Target, 6-carboxy-5,6,7,8-tetrahydropterin synthase: MKEKFISTKVFDGYSTVFRQWRAEETHCKYLHGYGVSFLITFEGELDERNWVWDFGGMKRAKGTIDGKSPKDWMDYMFDHTLVVAEDDPYAYAFKKMDEAGVAQVRIVPAVGAERFAQFVFTKVDEFVQEETEGRVSVRRVEFRENNKNSAIYEPR

Starting binder, a nanobody: QVQLVESGGGLVQAGDSLRLACAASGITSNIVAMGWFRQAPGKEREYIARIFSTSGRAYYADSVKGRYTISRDNAKNTAYLQMNSLKPEDTANYYCAARRAGSWGSPNDAYAYWGQGTQVTVSS

Structure prediction before any mutation:
Amino acid sequence: MKEKFISTKVFDGYSTVFRQWRAEETHCKYLHGYGVSFLITFEGELDERNWVWDFGGMKRAKGTIDGKSPKDWMDYMFDHTLVVAEDDPYAYAFKKMDEAGVAQVRIVPAVGAERFAQFVFTKVDEFVQEETEGRVSVRRVEFRENNKNSAIYEPR
Amino acid sequence: QVQLVESGGGLVQAGDSLRLACAASGITSNIVAMGWFRQAPGKEREYIARIFSTSGRAYYADSVKGRYTISRDNAKNTAYLQMNSLKPEDTANYYCAARRAGSWGSPNDAYAYWGQGTQVTVSS
Repeated sequence: MKEKFISTKVFDGYSTVFRQWRAEETHCKYLHGYGVSFLITFEGELDERNWVWDFGGMKRAKGTIDGKSPKDWMDYMFDHTLVVAEDDPYAYAFKKMDEAGVAQVRIVPAVGAERFAQFVFTKVDEFVQEETEGRVSVRRVEFRENNKNSAIYEPR
Repeated sequence: QVQLVESGGGLVQAGDSLRLACAASGITSNIVAMGWFRQAPGKEREYIARIFSTSGRAYYADSVKGRYTISRDNAKNTAYLQMNSLKPEDTANYYCAARRAGSWGSPNDAYAYWGQGTQVTVSS
């Protein structure tokens, strides 16, 4: 059996706004600004350099995630952005704010700490599997919304 | 948890085209890729194409690049393999397979779900 190794990469320093529109009985139904970070855990076999994989590829692999490098895609989605669930009843109003130049709106299938972890997992797992021809995959993603709270998506 | 059913195989002449379909059912939310393999009599199974579920990015083996196109319909959970300019050496049993999200390893070892196969025969 081949040995499995684990390595991690953090993306942090993001200023992200979102709301959980179904949370009617909490303040989470209102838009909030969050200091957001992601911890991405990779697993697989080492390459000939004894690496799980080269993290510099997050910047160099242009055009791999929605026409961007993984780093640029993370920045595009979460840095100074208003992230809106596609089924939010106010999605149209938020899009008008973007058209007016007062918000950078990003539409996603669902919002929330757990769903952001899953969203990033899905994009990065395909990327790293392509880059390594399947030698490496994403094991889990942790989304951190502040110094106290985080959520993990781990499909196993 | 995931069932794969291939269709569209058959007997064609060299130079013809054929389109295979692979319908996935069951719990498909954790599938990162759908792929196609083929196995000719007395030969090892060959990994020939794969499409990622989210990005739609495709891979093709050199043996089929330029002649085959993989695509998918997310609403139907179905992958398609359009095979053009078929040659007698493309004769094989074609298998659809699905790979779980977060799995790692070579393609020949990493696909968890397999269809029963559909025969493609190309006569000269």

The site centres on an acidic target helix, spanning Phe121 to Glu130, and the loop and strand that follow it. Target Lys4, Glu43 to Glu45 and Arg156 lie alongside. The starting nanobody meets the helix mainly through CDR2, while CDR3 reaches across the loop and strand.

All structures and binding changes described here are computational predictions, not observations. Each variant is built on the running best and compared with it. Numbering is sequential along each chain and follows no antibody scheme.

## Variant 1: position 99

Mutating arginine 99 to valine makes the nanobody bind far worse in the prediction. In CDR3, Arg99 hydrogen-bonds to target Gln129 and the backbone of Gly134. Valine is short and has no side-chain donor, which probably explains why the variant finds no reliable placement. The starting design stays.

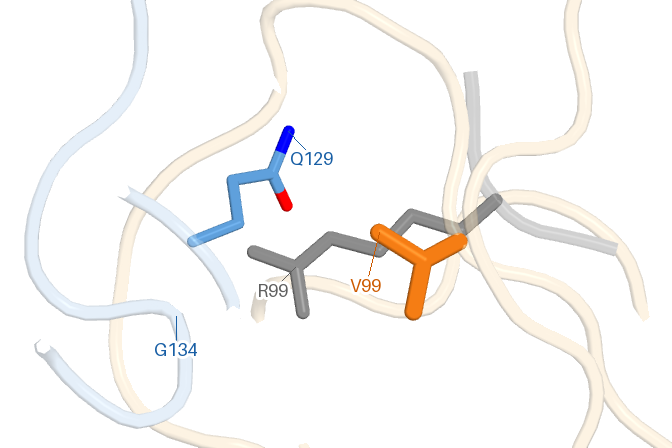
Arginine 99 to valine, with the old side chain gray, the new one orange, and target Gln129 and Gly134 blue. Throughout, dashed lines are the polar contacts of just the one model drawn; the text counts only contacts that most of the models share.

## Variant 2: position 54

The threonine 54 to glutamine mutant looks like an improvement in predicted binding. In CDR2, Thr54 rests against target Thr122 and Lys123 and hydrogen-bonds to Glu126. Glutamine keeps the backbone bond to Glu126 and adds hydrogen bonds to Lys123 and the Thr122 backbone, so its longer polar reach seems useful.

Elsewhere, binder Ser55 switches its side-chain bond from target Glu126 to Glu130, binder Tyr59 also engages Glu130, and binder Ser103 loses its backbone bonds to the target. Gln54 is carried forward.

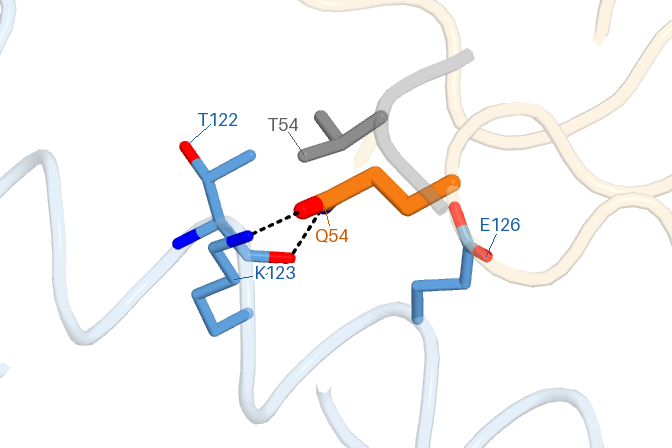
Threonine 54 to glutamine, beside target Thr122, Lys123 and Glu126.

## Variant 3: positions 52, 54 and 103

There is reason to expect that combining phenylalanine 52 to histidine, glutamine 54 to tyrosine and serine 103 to asparagine makes binding much weaker. Binder Phe52 lies against target Glu126 and Glu130, Gln54 bonds to the same helix, and Ser103 only grazes the target. No dependable complex emerges, so the blame cannot be divided, and all three mutations are dropped.

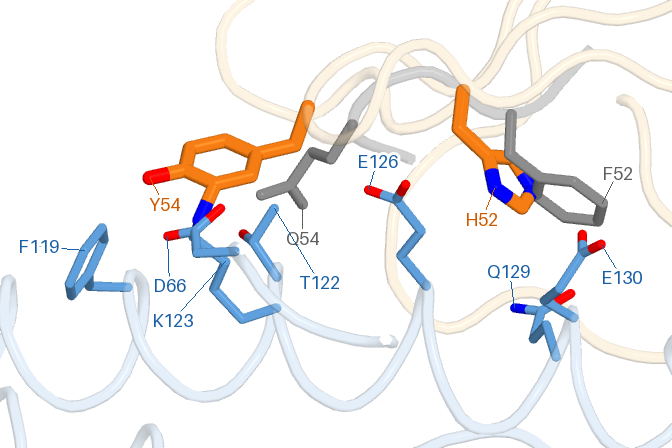
Glutamine 54 to tyrosine and phenylalanine 52 to histidine, near target Thr122, Lys123, Glu126 and Glu130.

## Variant 4: position 107

I'd call proline 107 to leucine a loser for predicted binding. Neither residue keeps contact with the target from this CDR3 position. Binder Ser103 gains a backbone bond to target Gln129, while binder Trp104 loses one to Ser137. Proline may help by restraining the loop, and it stays.

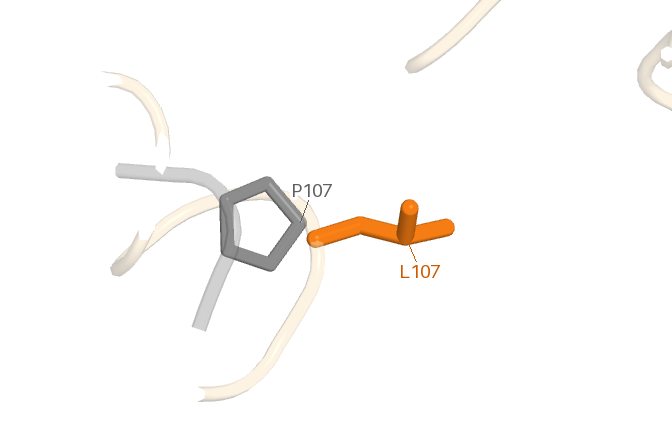
Proline 107 to leucine, with no target residue close enough to draw.

## Variant 5: positions 33, 101 and 103

Alanine 33 to leucine, alanine 101 to tyrosine and serine 103 to threonine: a better binder, as modelled. Where Ala101 in CDR3 only skims the helix, tyrosine settles against target Phe121, Thr122 and Asp125. Binder Thr103 makes a backbone bond to target Gln129, and position 33 in CDR1 still has no lasting contact. Binder Trp104 picks up target Arg135 but loses its backbone bond to Ser137.

The added aromatic surface is a plausible contributor, though this variant cannot separate the mutations. All three are carried forward.

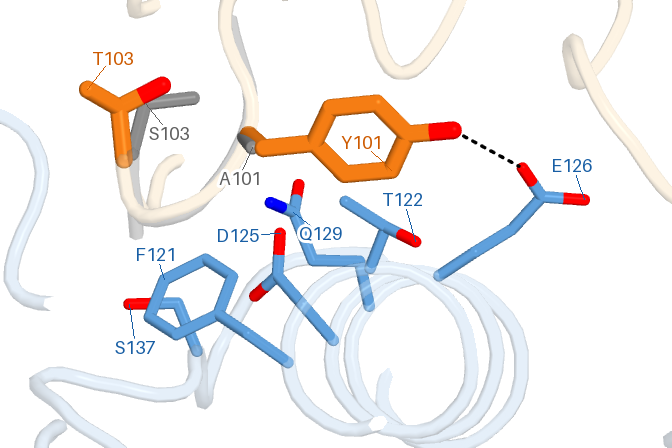
Alanine 101 to tyrosine and serine 103 to threonine, near target Phe121, Thr122, Asp125 and Gln129.

## Variant 6: position 103

With threonine 103 to asparagine, the binder is predicted to be far looser than the running best. Both residues make the same backbone bond to target Gln129, so the contacts do not explain the loss. Thr103 is retained.

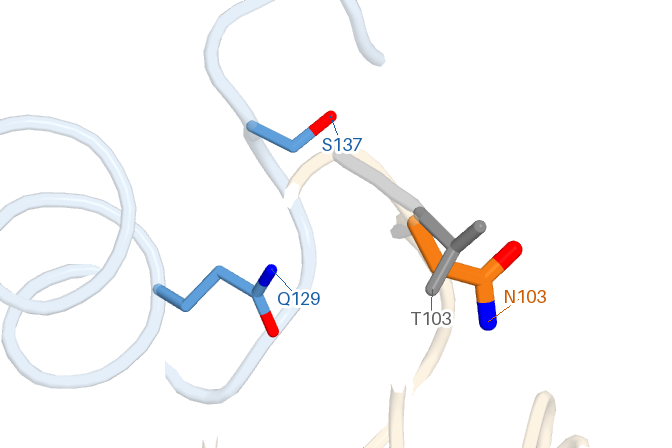
Threonine 103 to asparagine, beside target Gln129 and Ser137.

## Variant 7: position 104

Mutating tryptophan 104 to arginine makes the nanobody bind better in the prediction. This CDR3 tryptophan covers target Lys4, Glu43 to Glu45 and Arg135 to Ser137. Arginine keeps that packing except at Glu45 and adds a salt bridge to Glu43. The charge pair apparently outweighs the cost of sitting near the positive Lys4. Arg104 joins the running best.

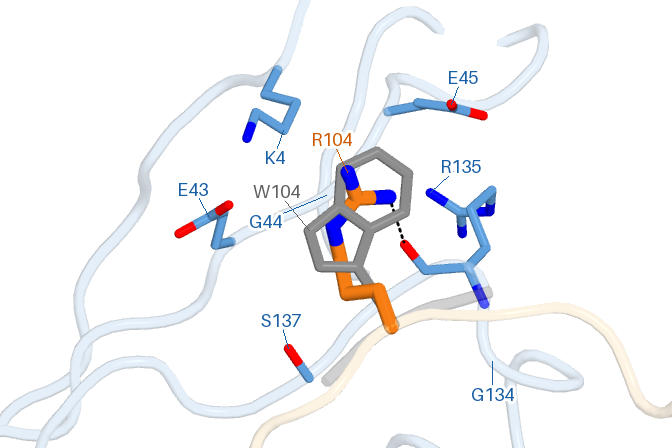
Tryptophan 104 to arginine, among target Lys4, Glu43, Glu45, Arg135 and Ser137.

## Variant 8: position 102

The glycine 102 to leucine mutant looks like a large step backward in computed binding. The backbone of binder Gly102 hydrogen-bonds to target Asp125, Ser137 and Arg156. Such a close approach probably leaves no room for a side chain, and the variant has no convincing bound position. Glycine stays.

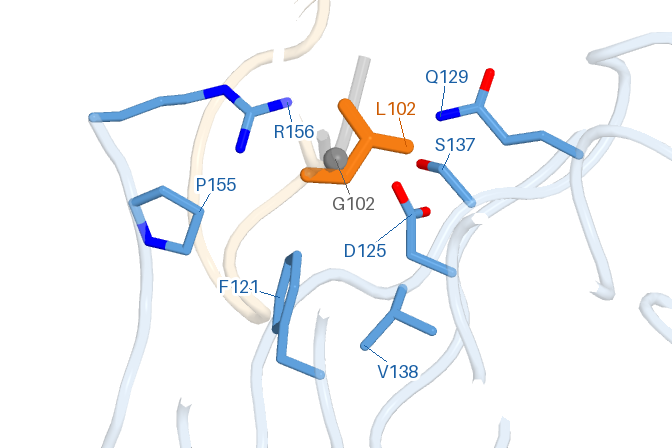
Glycine 102 to leucine, overlaid on the earlier pose near target Asp125, Ser137 and Arg156.

## Variant 9: position 106

There is reason to expect that serine 106 to arginine makes binding much weaker. In CDR3, Ser106 only brushes target Glu133. Arginine forms no salt bridge there or any other stable contact, and the nanobody docks differently. Its bulk may disturb the loop, although the slight original contact explains little. Serine is kept.

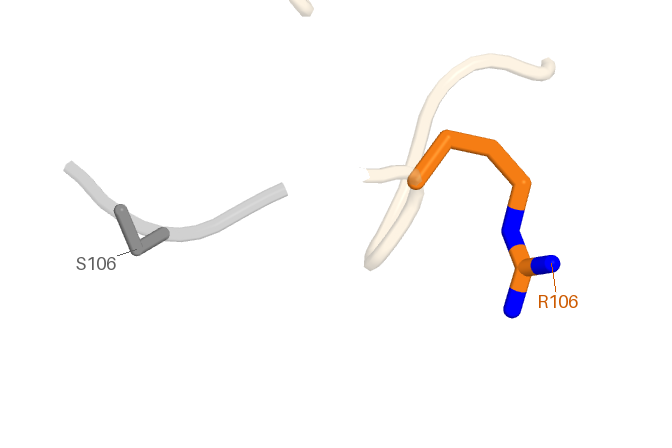
Serine 106 to arginine, with the old binder overlaid on the new pose and no target residue near enough to draw.

## Variant 10: positions 54, 57 and 104

I'd call the combination of glutamine 54 to tyrosine, arginine 57 to tyrosine and arginine 104 to glutamate a heavy loser for predicted binding. It removes the Gln54 amide and the salt bridges from binder Arg57 to target Glu130 and from binder Arg104 to target Glu43. No trustworthy placement remains. Repulsion between the new glutamate and Glu43 may contribute, but it is not tested alone. None is kept.

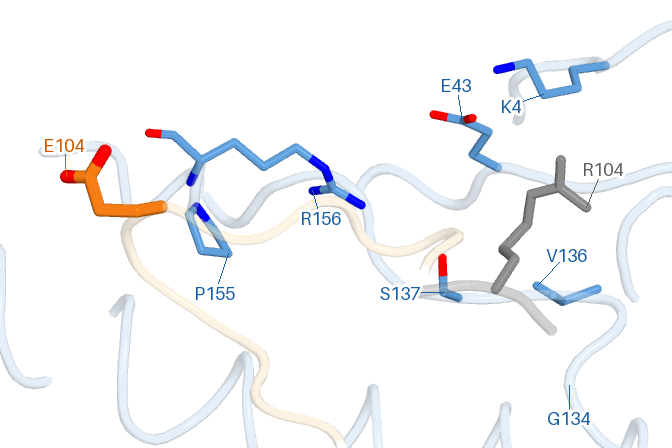
Arginine 104 to glutamate, overlaid on the earlier pose near target Lys4, Glu43 and Ser137.

## Variant 11: positions 52, 101 and 102

Phenylalanine 52 to lysine, tyrosine 101 to threonine and glycine 102 to serine: a far worse binder, as modelled. The nanobody gives up aromatic rings that lie against the target helix and adds a side chain where its backbone meets target Asp125, Ser137 and Arg156. Any of these could explain its failure to settle on the target, and all are discarded.

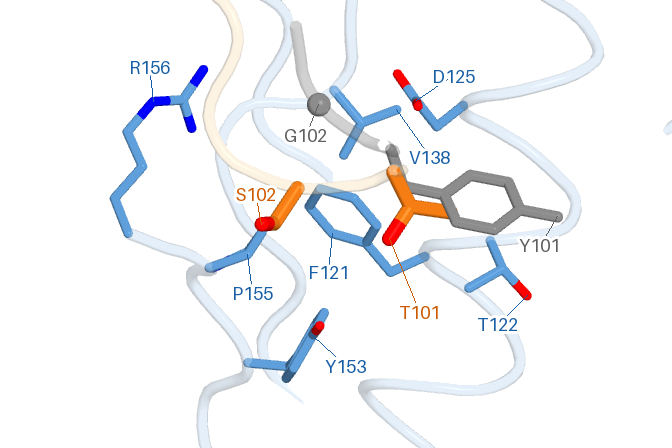
Tyrosine 101 to threonine and glycine 102 to serine, overlaid on the earlier pose near target Phe121, Thr122, Asp125 and Arg156.

## Variant 12: position 55

With serine 55 to proline, the binder is predicted to be far looser than the running best. In CDR2, Ser55 holds target Glu126 through both backbone and side chain. Proline has neither a backbone NH nor a hydroxyl, a likely reason that no well-defined complex forms. Ser55 stays.

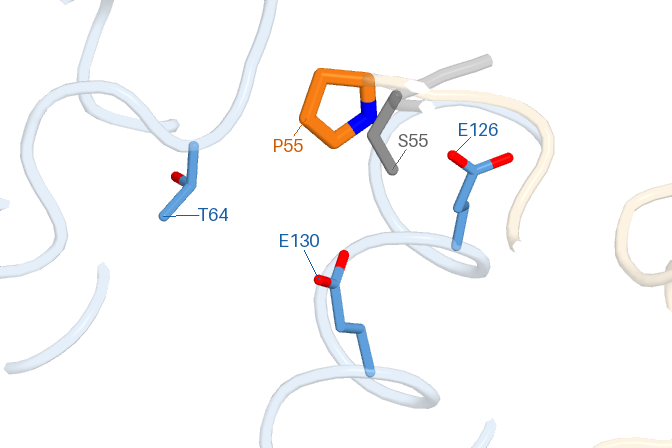
Serine 55 to proline, overlaid on the earlier pose near target Thr64, Glu126 and Glu130.

## Variant 13: position 105

Mutating glycine 105 to serine makes computed binding far worse. Binder Gly105 bonds backbone to backbone with target Gly134, whereas serine holds no lasting contact. Binder Gly102 and Thr103 also lose their bonds to target Ser137 and Gln129, and binder Tyr101 trades packing against Phe121 for Glu126. This spread suggests that the CDR3 shape depends on the glycine, which is retained.

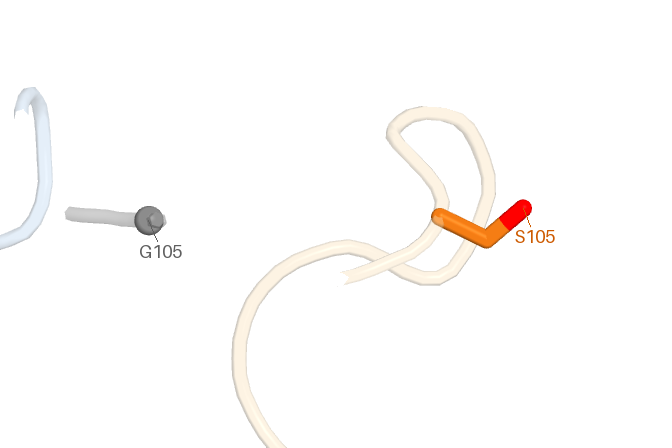
Glycine 105 to serine, with the old binder overlaid on the new pose and no target residue near enough to draw.

## Variant 14: positions 54, 101 and 104

The mutant combining glutamine 54 to arginine, tyrosine 101 to proline and arginine 104 to tryptophan looks like a large step backward in predicted binding. The nanobody shifts, and its Arg54 pairs with target Glu45, away from the helix. Binder Pro101 and Trp104 merely graze target Glu133 and Arg135, while binder Ser55 and Arg57 lose their bonds to Glu126 and Thr64. Tryptophan fits the site in earlier designs, so suspicion falls more on the other two mutations. The running best stands.

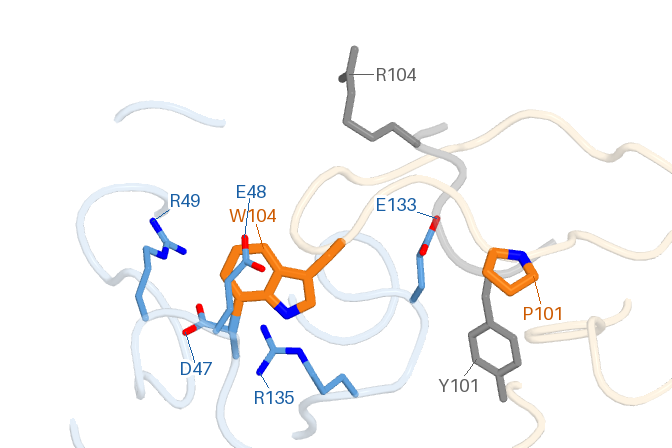
Arginine 104 to tryptophan and tyrosine 101 to proline, with the old binder overlaid on the new pose near target Glu133 and Arg135.

## Variant 15: position 102

There is reason to expect that glycine 102 to isoleucine makes binding much weaker. As with leucine, no reliable placement is found. Crowding probably keeps the binder backbone from reaching target Asp125, Ser137 and Arg156. Glycine stays.

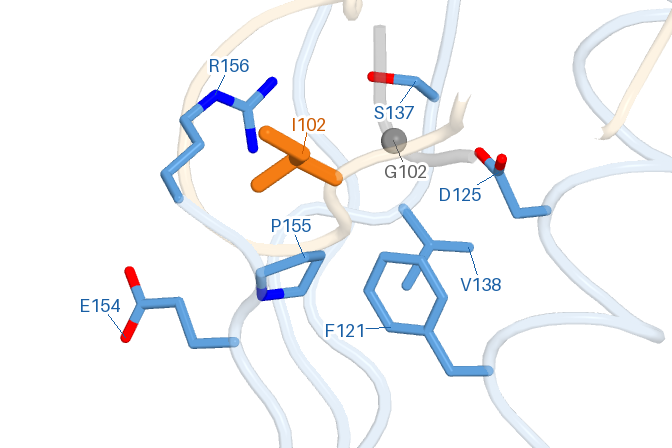
Glycine 102 to isoleucine, overlaid on the earlier pose near target Asp125, Ser137 and Arg156.

## Variant 16: position 101

I'd call tyrosine 101 to leucine a loser for modelled binding. Leucine still meets target Phe121 and Thr122 but lacks tyrosine's contact with Asp125 and its hydrogen bond to Glu126. Binder Gln54 trades its bonds to target Thr122 for packing, while binder Ser53 gains a backbone bond to Glu126. Hydrophobic bulk alone seems to supply only part of what this spot favors, and tyrosine is kept.

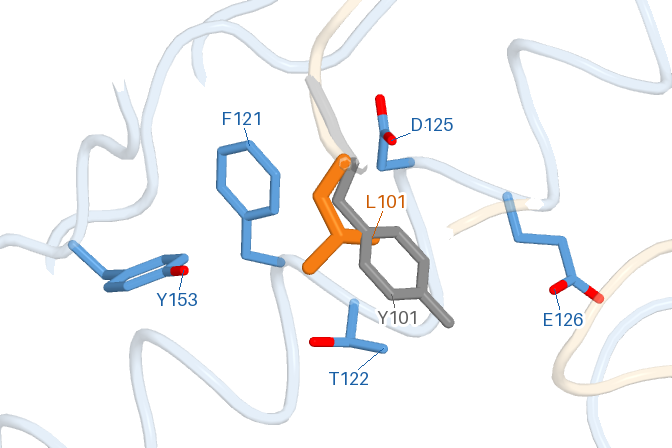
Tyrosine 101 to leucine, beside target Phe121, Thr122, Asp125 and Glu126.

## The overall best and what the target favors

The best design is variant 7, predicted to bind far better than the start. It carries alanine 33 to leucine, threonine 54 to glutamine, alanine 101 to tyrosine, serine 103 to threonine and tryptophan 104 to arginine.

Final sequence: QVQLVESGGGLVQAGDSLRLACAASGITSNIVLMGWFRQAPGKEREYIARIFSQSGRAYYADSVKGRYTISRDNAKNTAYLQMNSLKPEDTANYYCAARRYGTRGSPNDAYAYWGQGTQVTVSS

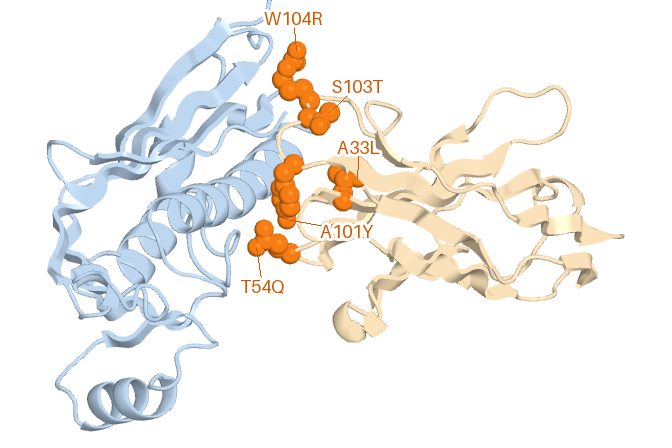
The final complex, with the target pale blue, the binder pale orange and the side chains that differ from the start as orange spheres.

Along the target helix, the predictions favor hydrogen-bond donors backed by aromatic packing. The clearest cases in the binder are Gln54 reaching target Thr122 and Lys123, Ser55 holding Glu126, Arg99 bonding to Gln129, and Tyr101 lying across Phe121, Thr122 and Asp125. Binder Phe52, Arg57 and Tyr59 gather around target Glu130, though none is tested alone, and neither is binder Leu33.

Further along CDR3, the predictions favor glycines at 102 and 105 for close backbone bonding, threonine over asparagine at 103, and a long, positive side chain at 104 facing target Glu43. They argue against adding side chains at those glycines, putting proline at 55, or swapping Arg99 for a short hydrophobic residue. They also disfavor arginine at 106 and leucine at 107, so a loop position with little target contact is not necessarily free to change.